Side-chain swaps in a minibinder against a CBS domain-containing protein

The starting design was a 78-residue minibinder with four helices, the second and fourth of which lay against a largely helical face of its target, a CBS domain-containing protein.

Target sequence: MNLTERQKQMIAIVKKEGPITAHKIAEILGYSRSTLRSDLNILTHLNIFEAKPKVGYVLNEEPMVQNQGKIPQFSFPVKKVKSPAVCITENSSVYESIVQMFLHDAGTIFVVDENEYLSGIVSRKDFLKSILGHVQIQDIPVGVIMTRMPNIIITTDEETILEAAKKIIHHKIDALPVVEQVGEGQYRITGRISKTTLSNLFLDIGQERM

Starting binder sequence: SSDDFYNSPKNRKERRIIIKKARRRIKKLKEEVESSSSSDDEDSEAMFRFIKILEKMLKKGENNIRILLIALLLLIED

In silico complex, binder last:
């Protein structure tokens, strides 16, 4: 129970004045809303406050007890949660590739060769760098700027979600291609798993969905 | 040249469709900021300023492929 004095003051205000907005709490205490943002997140995470959309904060009279232990869904295979990959060819232009990224809301797209084997990966950062570095951006093939095999971190249908999450975190990347090995260094893409995939899984677990 | 490519008949229809989709995305983002439960003036002001920048970029992007591509990258919801 290591609540700060400011957090205790916020609890008292919400108990007395709730439902109340973050703006109003900040006004009463003489802080900015950005100063209180972490306190509101902590108190909501502890189930002391409940944030109600368009209403503000209320005191949670009976905080939920959090379970501790292993989450069995993390032992599930990547196949269960993967989503379709957005793939382009090496000769696709940067223009076409960024349009595909936007239309599919994919922050990472995958590049295949003429045999449809994984040959590259391209991120938003890679495209931003290419815009800064090239005169005729729309004409440049994506193959010029992509990260090439074998320097791509991959996962498979059979790996666990936990192993895939470890790769995403350790390598500081946003998404992994889900692949099937068809030869030495030759992979076909069967899907993707991303930070968004993991975030949706976390939400589903919290809502007791399977 | 990028201006010739951008203004060609082949790309005019695609350009109009992409810009329309991007404007629809900005309208959706504006509505989300207006409906925020926090009513946080500092965060809301920053987001409205960002939205205004995106609107200006799409306007300029009608005739500038670099500006259009940067706007599209900023609008991805990954």
């Amino acid at each position: 129970m290591n609540l700060t004095e400011r957090q205790k003051q916020m609890i008292a205000i919400v108990k007395k004045e709730g439902p109340i907005t973050a703006h109003k709490i900040a006004e009463i205490l003489g802080y900015s809303r950005s100063t209180l943002r972490s306190d509101l997140n902590i108190l909501t995470h502890l189930n002391i406050f409940e944030a109600k959309p368009k209403v503000g904060y209320v005191l949670n009279e009976e905080p939920m007890v959090q379970n501790q232990g292993k989450i069995p869904q993390f032992s599930f295979p990547v196949k269960k949660v993967k989503s379709p990959a957005v793939c382009i060819t090496e000769n696709s232009s940067v223009y076409e590739s960024i349009v595909q990224m936007f239309l599919h809301d994919a922050g990472t797209i995958f590049v295949v060769d003429e045999n449809e084997y994984l040959s590259g990966i391209v991120s938003r950062k890679d495209f931003l760098k290419s815009i800064l570095g090239h005169v005729q951006i729309q004409d440049i093939p994506v193959g010029v700027i992509m990260t090439r095999m074998p320097n791509i971190i991959i996962t498979t249908d059979e790996e666990t979600i936990l192993e895939a999450a470890k790769k995403i975190i350790h390598h500081k990347i946003d998404a992994l291609p889900v692949v099937e090995q068809v030869g030495e260094g030759q992979y076909r893409i069967t899907g993707r798993i991303s930070k968004t995939t993991l975030s949706n899984l976390f939400l589903d677990i919290g809502q007791e969905r399977m | 040249s990028s201006d010739d490519f951008y203004n060609s008949p082949k790309n005019r229809k695609e350009r109009r469709i992409i810009i329309k989709k991007a404007r629809r995305r900005i309208k959706k983002l504006k509505e989300e900021v207006e409906s925020s439960s926090s009513s946080d003036d500092e965060d809301s002001e920053a987001m409205f300023r960002f939205i205004k920048i995106l609107e200006k970029m799409l306007k300029k992007g009608e005739n500038n492929i670099r500006i259009l591509l940067i706007a599209l990258l900023l609008l991805i919801e990954d």

Every structure here was computed, and every verdict reflects a predicted interface, not a measured affinity. All residues mentioned with numbers above 78 belong to the target, and the rest to the binder.

Helix 4 laid I65, L69, I70 and L73 along a hydrophobic stretch including the target's Y95, I98, F127 and I131, while L72, L75 and the tail residue I76 gathered around F102. From helix 2, I18 met V99, K21 met L103, and R25 formed a salt bridge with D105. This design served as the reference, the best design so far, from which variants were made and against which they were judged.

Variant 1 combined K10R, L54A and L72A, and the predicted effect was strongly negative. Only L72 had touched the target, at F102, and the variant could not be placed reliably. Trimming L54 may have loosened the binder's own fold, but the swaps could not be separated.

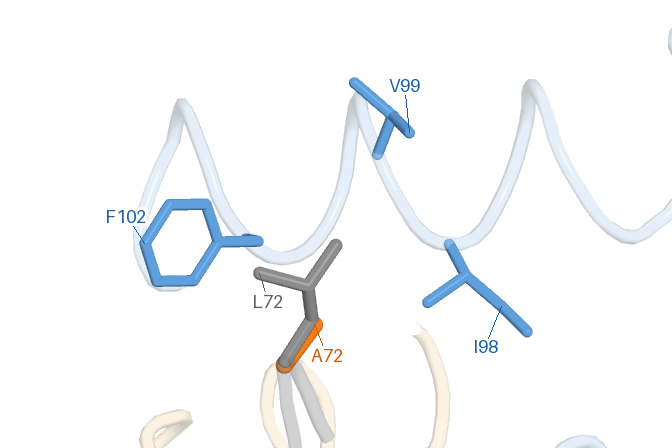
The L72A swap, old side chain gray and new one orange, with target I98, V99 and F102 in blue. Only one of the repeated predictions is pictured each time, with dashes for its possible hydrogen bonds; the discussion ignores those that don't recur across predictions.

Variant 2, with I18M, R25K and D40N, performed about like the reference in silico. Methionine kept the V99 contact and also reached F102, lysine preserved the positive charge paired with D105, and position 40 stayed off the interface. The swaps were not kept.

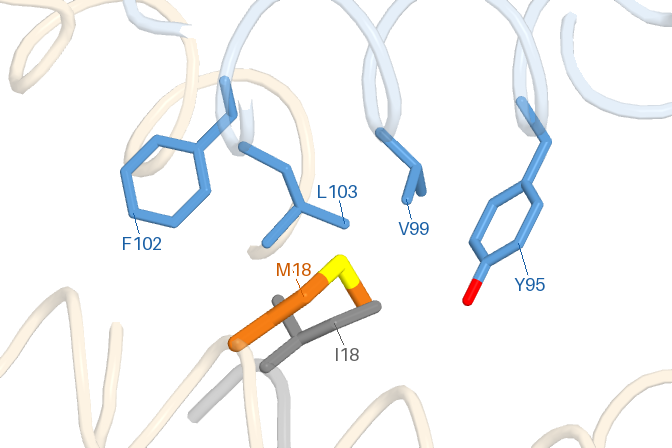
I18M beside target Y95, V99, F102 and L103.

With R25Y, L75Y and E77D, variant 3 was expected to be a much weaker binder. No dependable complex emerged. Tyrosine could not replace the charge that R25 had offered D105, and two new rings may have crowded F102.

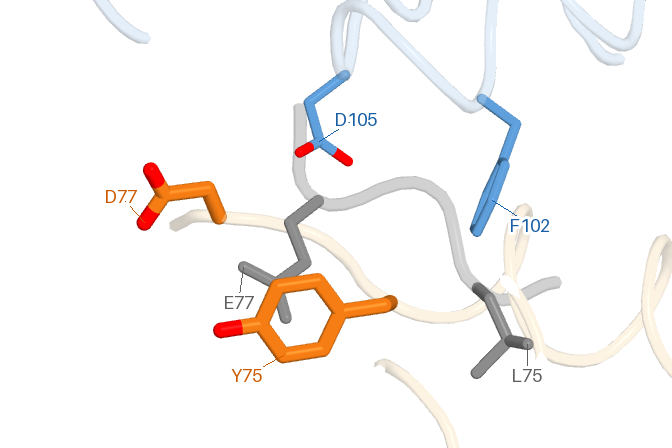
E77D and L75Y, overlaid on the reference pose, near target F102 and D105.

Variant 4 carried D43W and R66S and underperformed badly in silico. R66 had lain against I131 and V135 and hydrogen-bonded to the H134 backbone. Serine only grazed I131, and the binder shifted. Since position 43 made no steady target contact, the lost reach at 66 was the likelier cause.

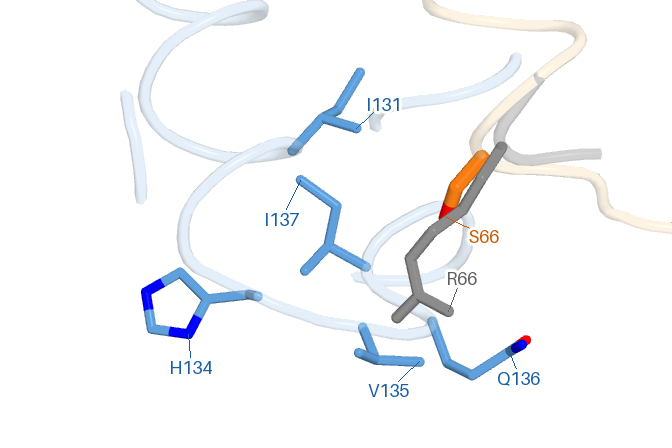
R66S beside target I131, H134 and V135.

For L69I, E77H and D78T in variant 5, the predicted effect was strongly negative, and the binding position became uncertain. L69 had rested on Y95 and I98, where isoleucine, branching nearer the backbone, might fit poorly. The tail's contacts with D105, A106 and G107 could equally have suffered.

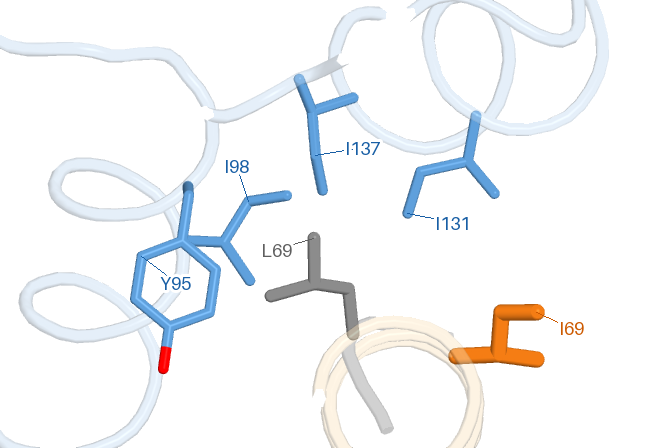
L69I among target Y95, I98, I131 and I137.

Variant 6 introduced S2D, D41S and I76L and was expected to bind far more weakly. S2 had only brushed Q138 and D41 had no steady partner, whereas I76 had nestled among M101, F102, D105 and R124. That site may be sensitive to side-chain shape, though no trustworthy model of the complex was available to show it.

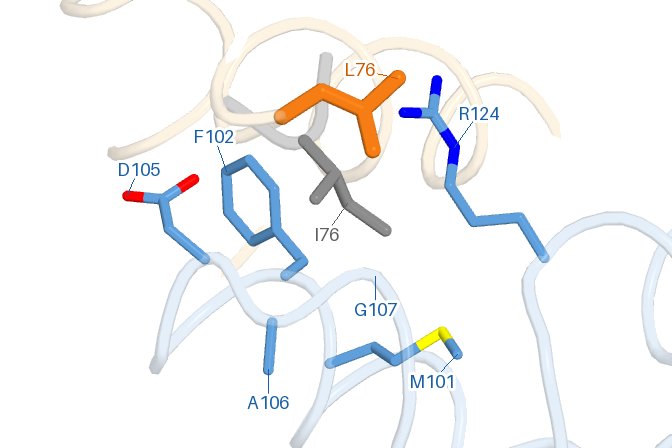
I76L, overlaid on the reference pose, among target M101, F102, D105 and R124.

E42I, R66H and E77K gave variant 7, which underperformed in silico. Histidine retained the I131 contact and the bond to H134 but traded V135 for I137. K77 kept its backbone bond to D105, and position 42 remained out of contact. D78 left G107 for polar links to R192 and T196. These contacts did not clearly explain the decline.

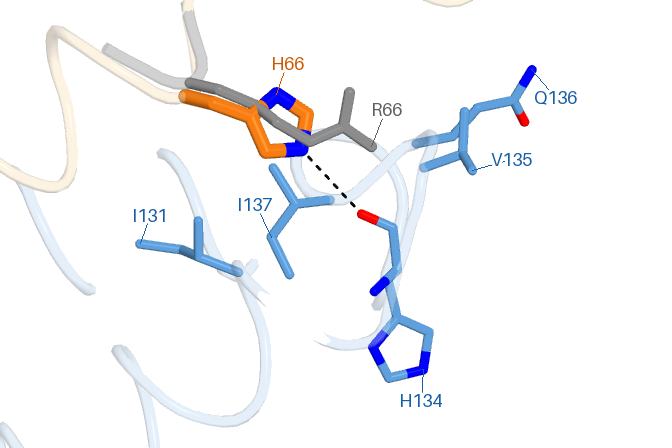
R66H beside target I131, H134, V135 and I137.

Variant 8 paired L73R with L75Y, and the predicted effect was strongly negative. L73 had sat among I98, R124, F127 and L128, and L75 against F102. The variant found no convincing placement, plausibly because arginine brought charge into a mostly nonpolar site beside the positive R124, though the tyrosine may have contributed.

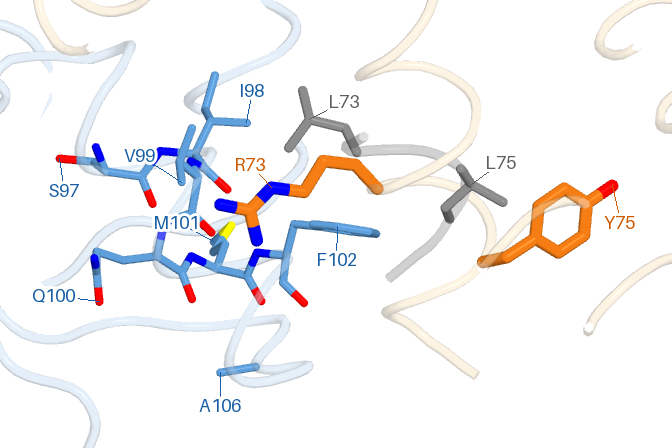
L73R and L75Y, overlaid on the reference pose, near target I98, M101 and F102.

Variant 9, bearing R66I and E77S, fell far below the reference in silico, with its docking unresolved. Isoleucine has no side-chain donor for the bond R66 had made to H134. E77 had bonded to D105 through its backbone, which serine could also supply, so suspicion fell mainly on position 66.

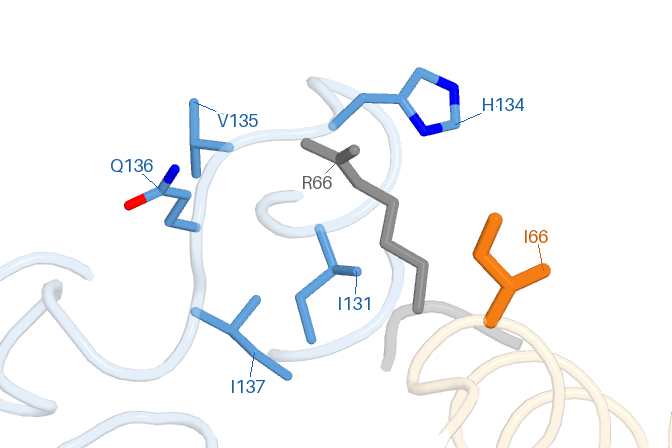
R66I beside target I131, H134 and V135.

The predicted effect of R25K, S35A and E77D in variant 10 was neutral. K25 again held F102 and D105, while position 35 lay off the interface. The shorter D77 kept the backbone bond to D105 without bringing like charges so close, but this yielded no net gain. The starting design remained the reference.

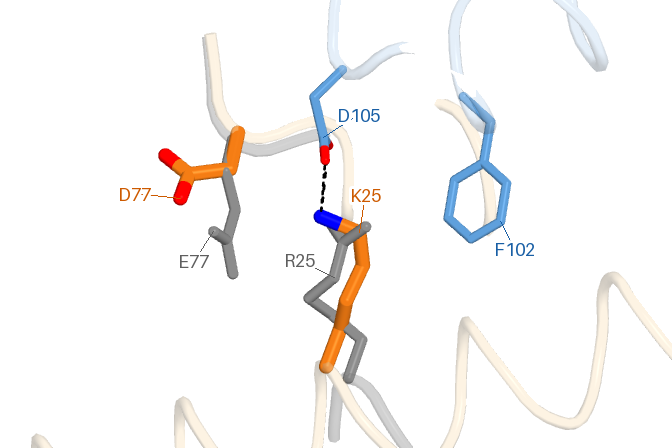
R25K and E77D near target F102 and D105.

Variant 11 contained E42R, R66L and L72Y and was expected to be a much weaker binder. Its complex could not be modelled with confidence. Leucine lacked arginine's hydrogen-bonding tip, and tyrosine may have been too bulky against F102; E42 had made no steady target contact.

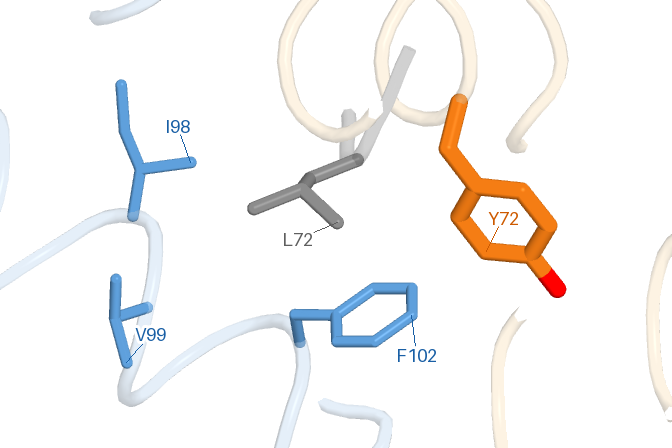
L72Y beside target I98, V99 and F102.

Variant 12 combined N11V, E14Q and E77D and outperformed the reference in silico. Neither N11 nor E14 had engaged the target steadily. Now V11 brushed Y95, and Q14 hydrogen-bonded to Y95 and E96 while leaning on V99. A neutral amide can donate a hydrogen bond to E96, which a carboxylate would repel, so E14Q was a plausible contributor, although never tested alone. D77 again eased the charge conflict with D105, and K21 gained bonds to the F102 and L103 backbones, while R25 lost its salt bridge. All three swaps passed into the new reference.

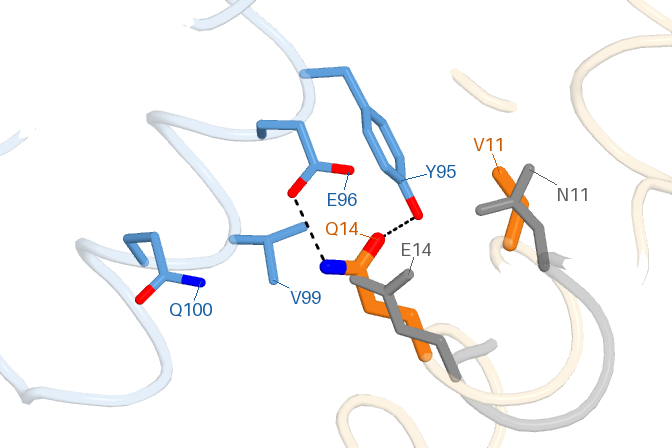
E14Q and N11V near target Y95, E96 and V99.

Adding L72V and I76H in variant 13 had a strongly negative predicted effect and left no reliable bound arrangement. A polar ring probably suited the site by M101 and F102 less well than isoleucine had, and valine, a poorer helix former than leucine, may have unsettled helix 4.

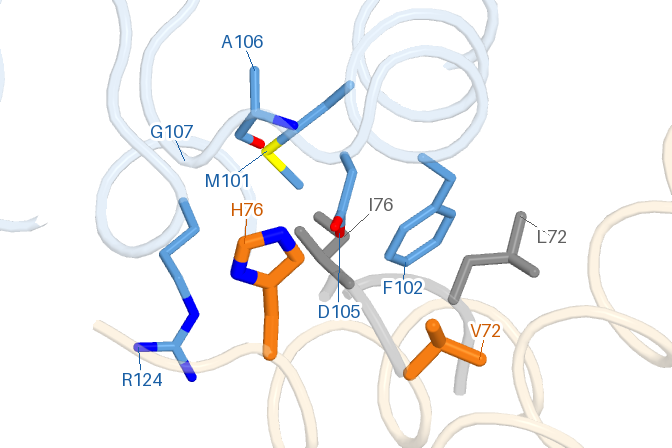
I76H and L72V near target M101, F102, D105 and R124.

Variant 14, with I18M and L72A, was expected to be a stronger binder and became the reference. M18 contacted V99 and F102, though no longer L103, and the small A72 still touched F102. On helix 1, Y6 gained contacts with Y95 and Q138, including a hydrogen bond to the latter. Lengthening one side chain and shortening another may have improved the fit around F102. Both swaps had appeared earlier without benefit, in variants 2 and 1 respectively, so the surrounding sequence evidently mattered.

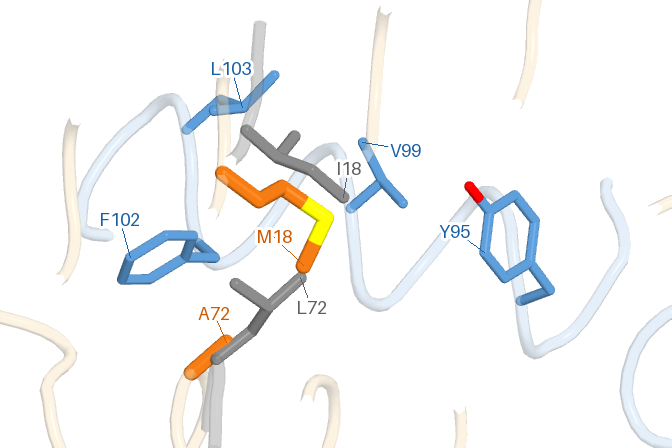
I18M and L72A near target Y95, V99, F102 and L103.

F5S and I17R made variant 15, which greatly underperformed in silico. In the reference, F5 lay against Y95 and Q138. Serine lost both contacts, and the neighbouring Y6 lost its bond to Q138. R17 made fuller contact with L103 than isoleucine had, so removal of the aromatic ring seemed the likelier cause.

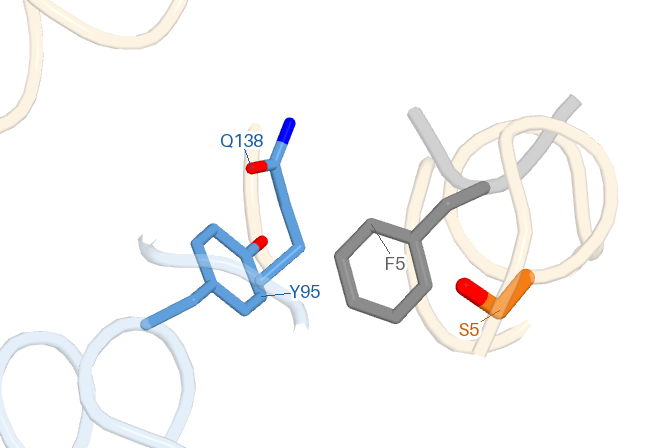
F5S beside target Y95 and Q138.

The best design overall was variant 14, which carried N11V, E14Q, I18M, L72A and E77D. It outperformed the start in silico, and its interface was predicted with confidence.

Final binder sequence: SSDDFYNSPKVRKQRRIMIKKARRRIKKLKEEVESSSSSDDEDSEAMFRFIKILEKMLKKGENNIRILLIAALLLIDD

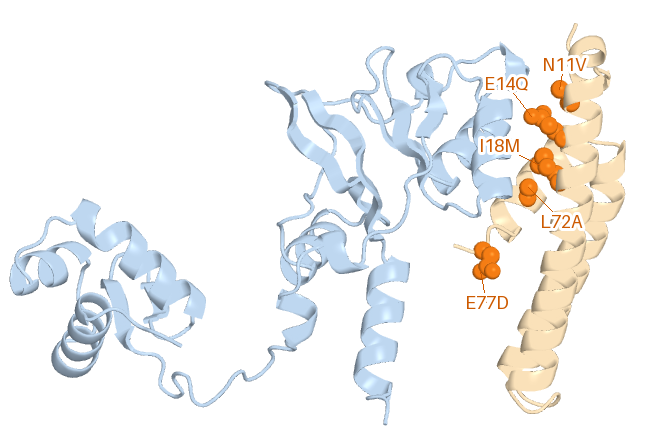
The final complex, target pale blue and binder pale orange, with side chains that differ from the start as orange spheres.

Against this target, the predictions favored a hydrophobic centre with polar anchors at its edges. Aliphatic I65, L69, I70 and L73 covered the surface around Y95, I98, L128 and I131, while M18, A72 and I76 fitted around F102, and aromatic F5 and Y6 met Y95 and Q138. The anchors were a neutral amide at 14 facing E96, a lysine at 21 near L103 and D105, a long hydrogen-bond donor at 66 reaching H134, and short acidic tail residues, with D78 pairing with R124. Although swaps were always tested in groups, the predictions argued against shortening 66 or making it nonpolar, putting charge at 73, placing tyrosine at 72 or 75, replacing I76, or removing the ring at 5.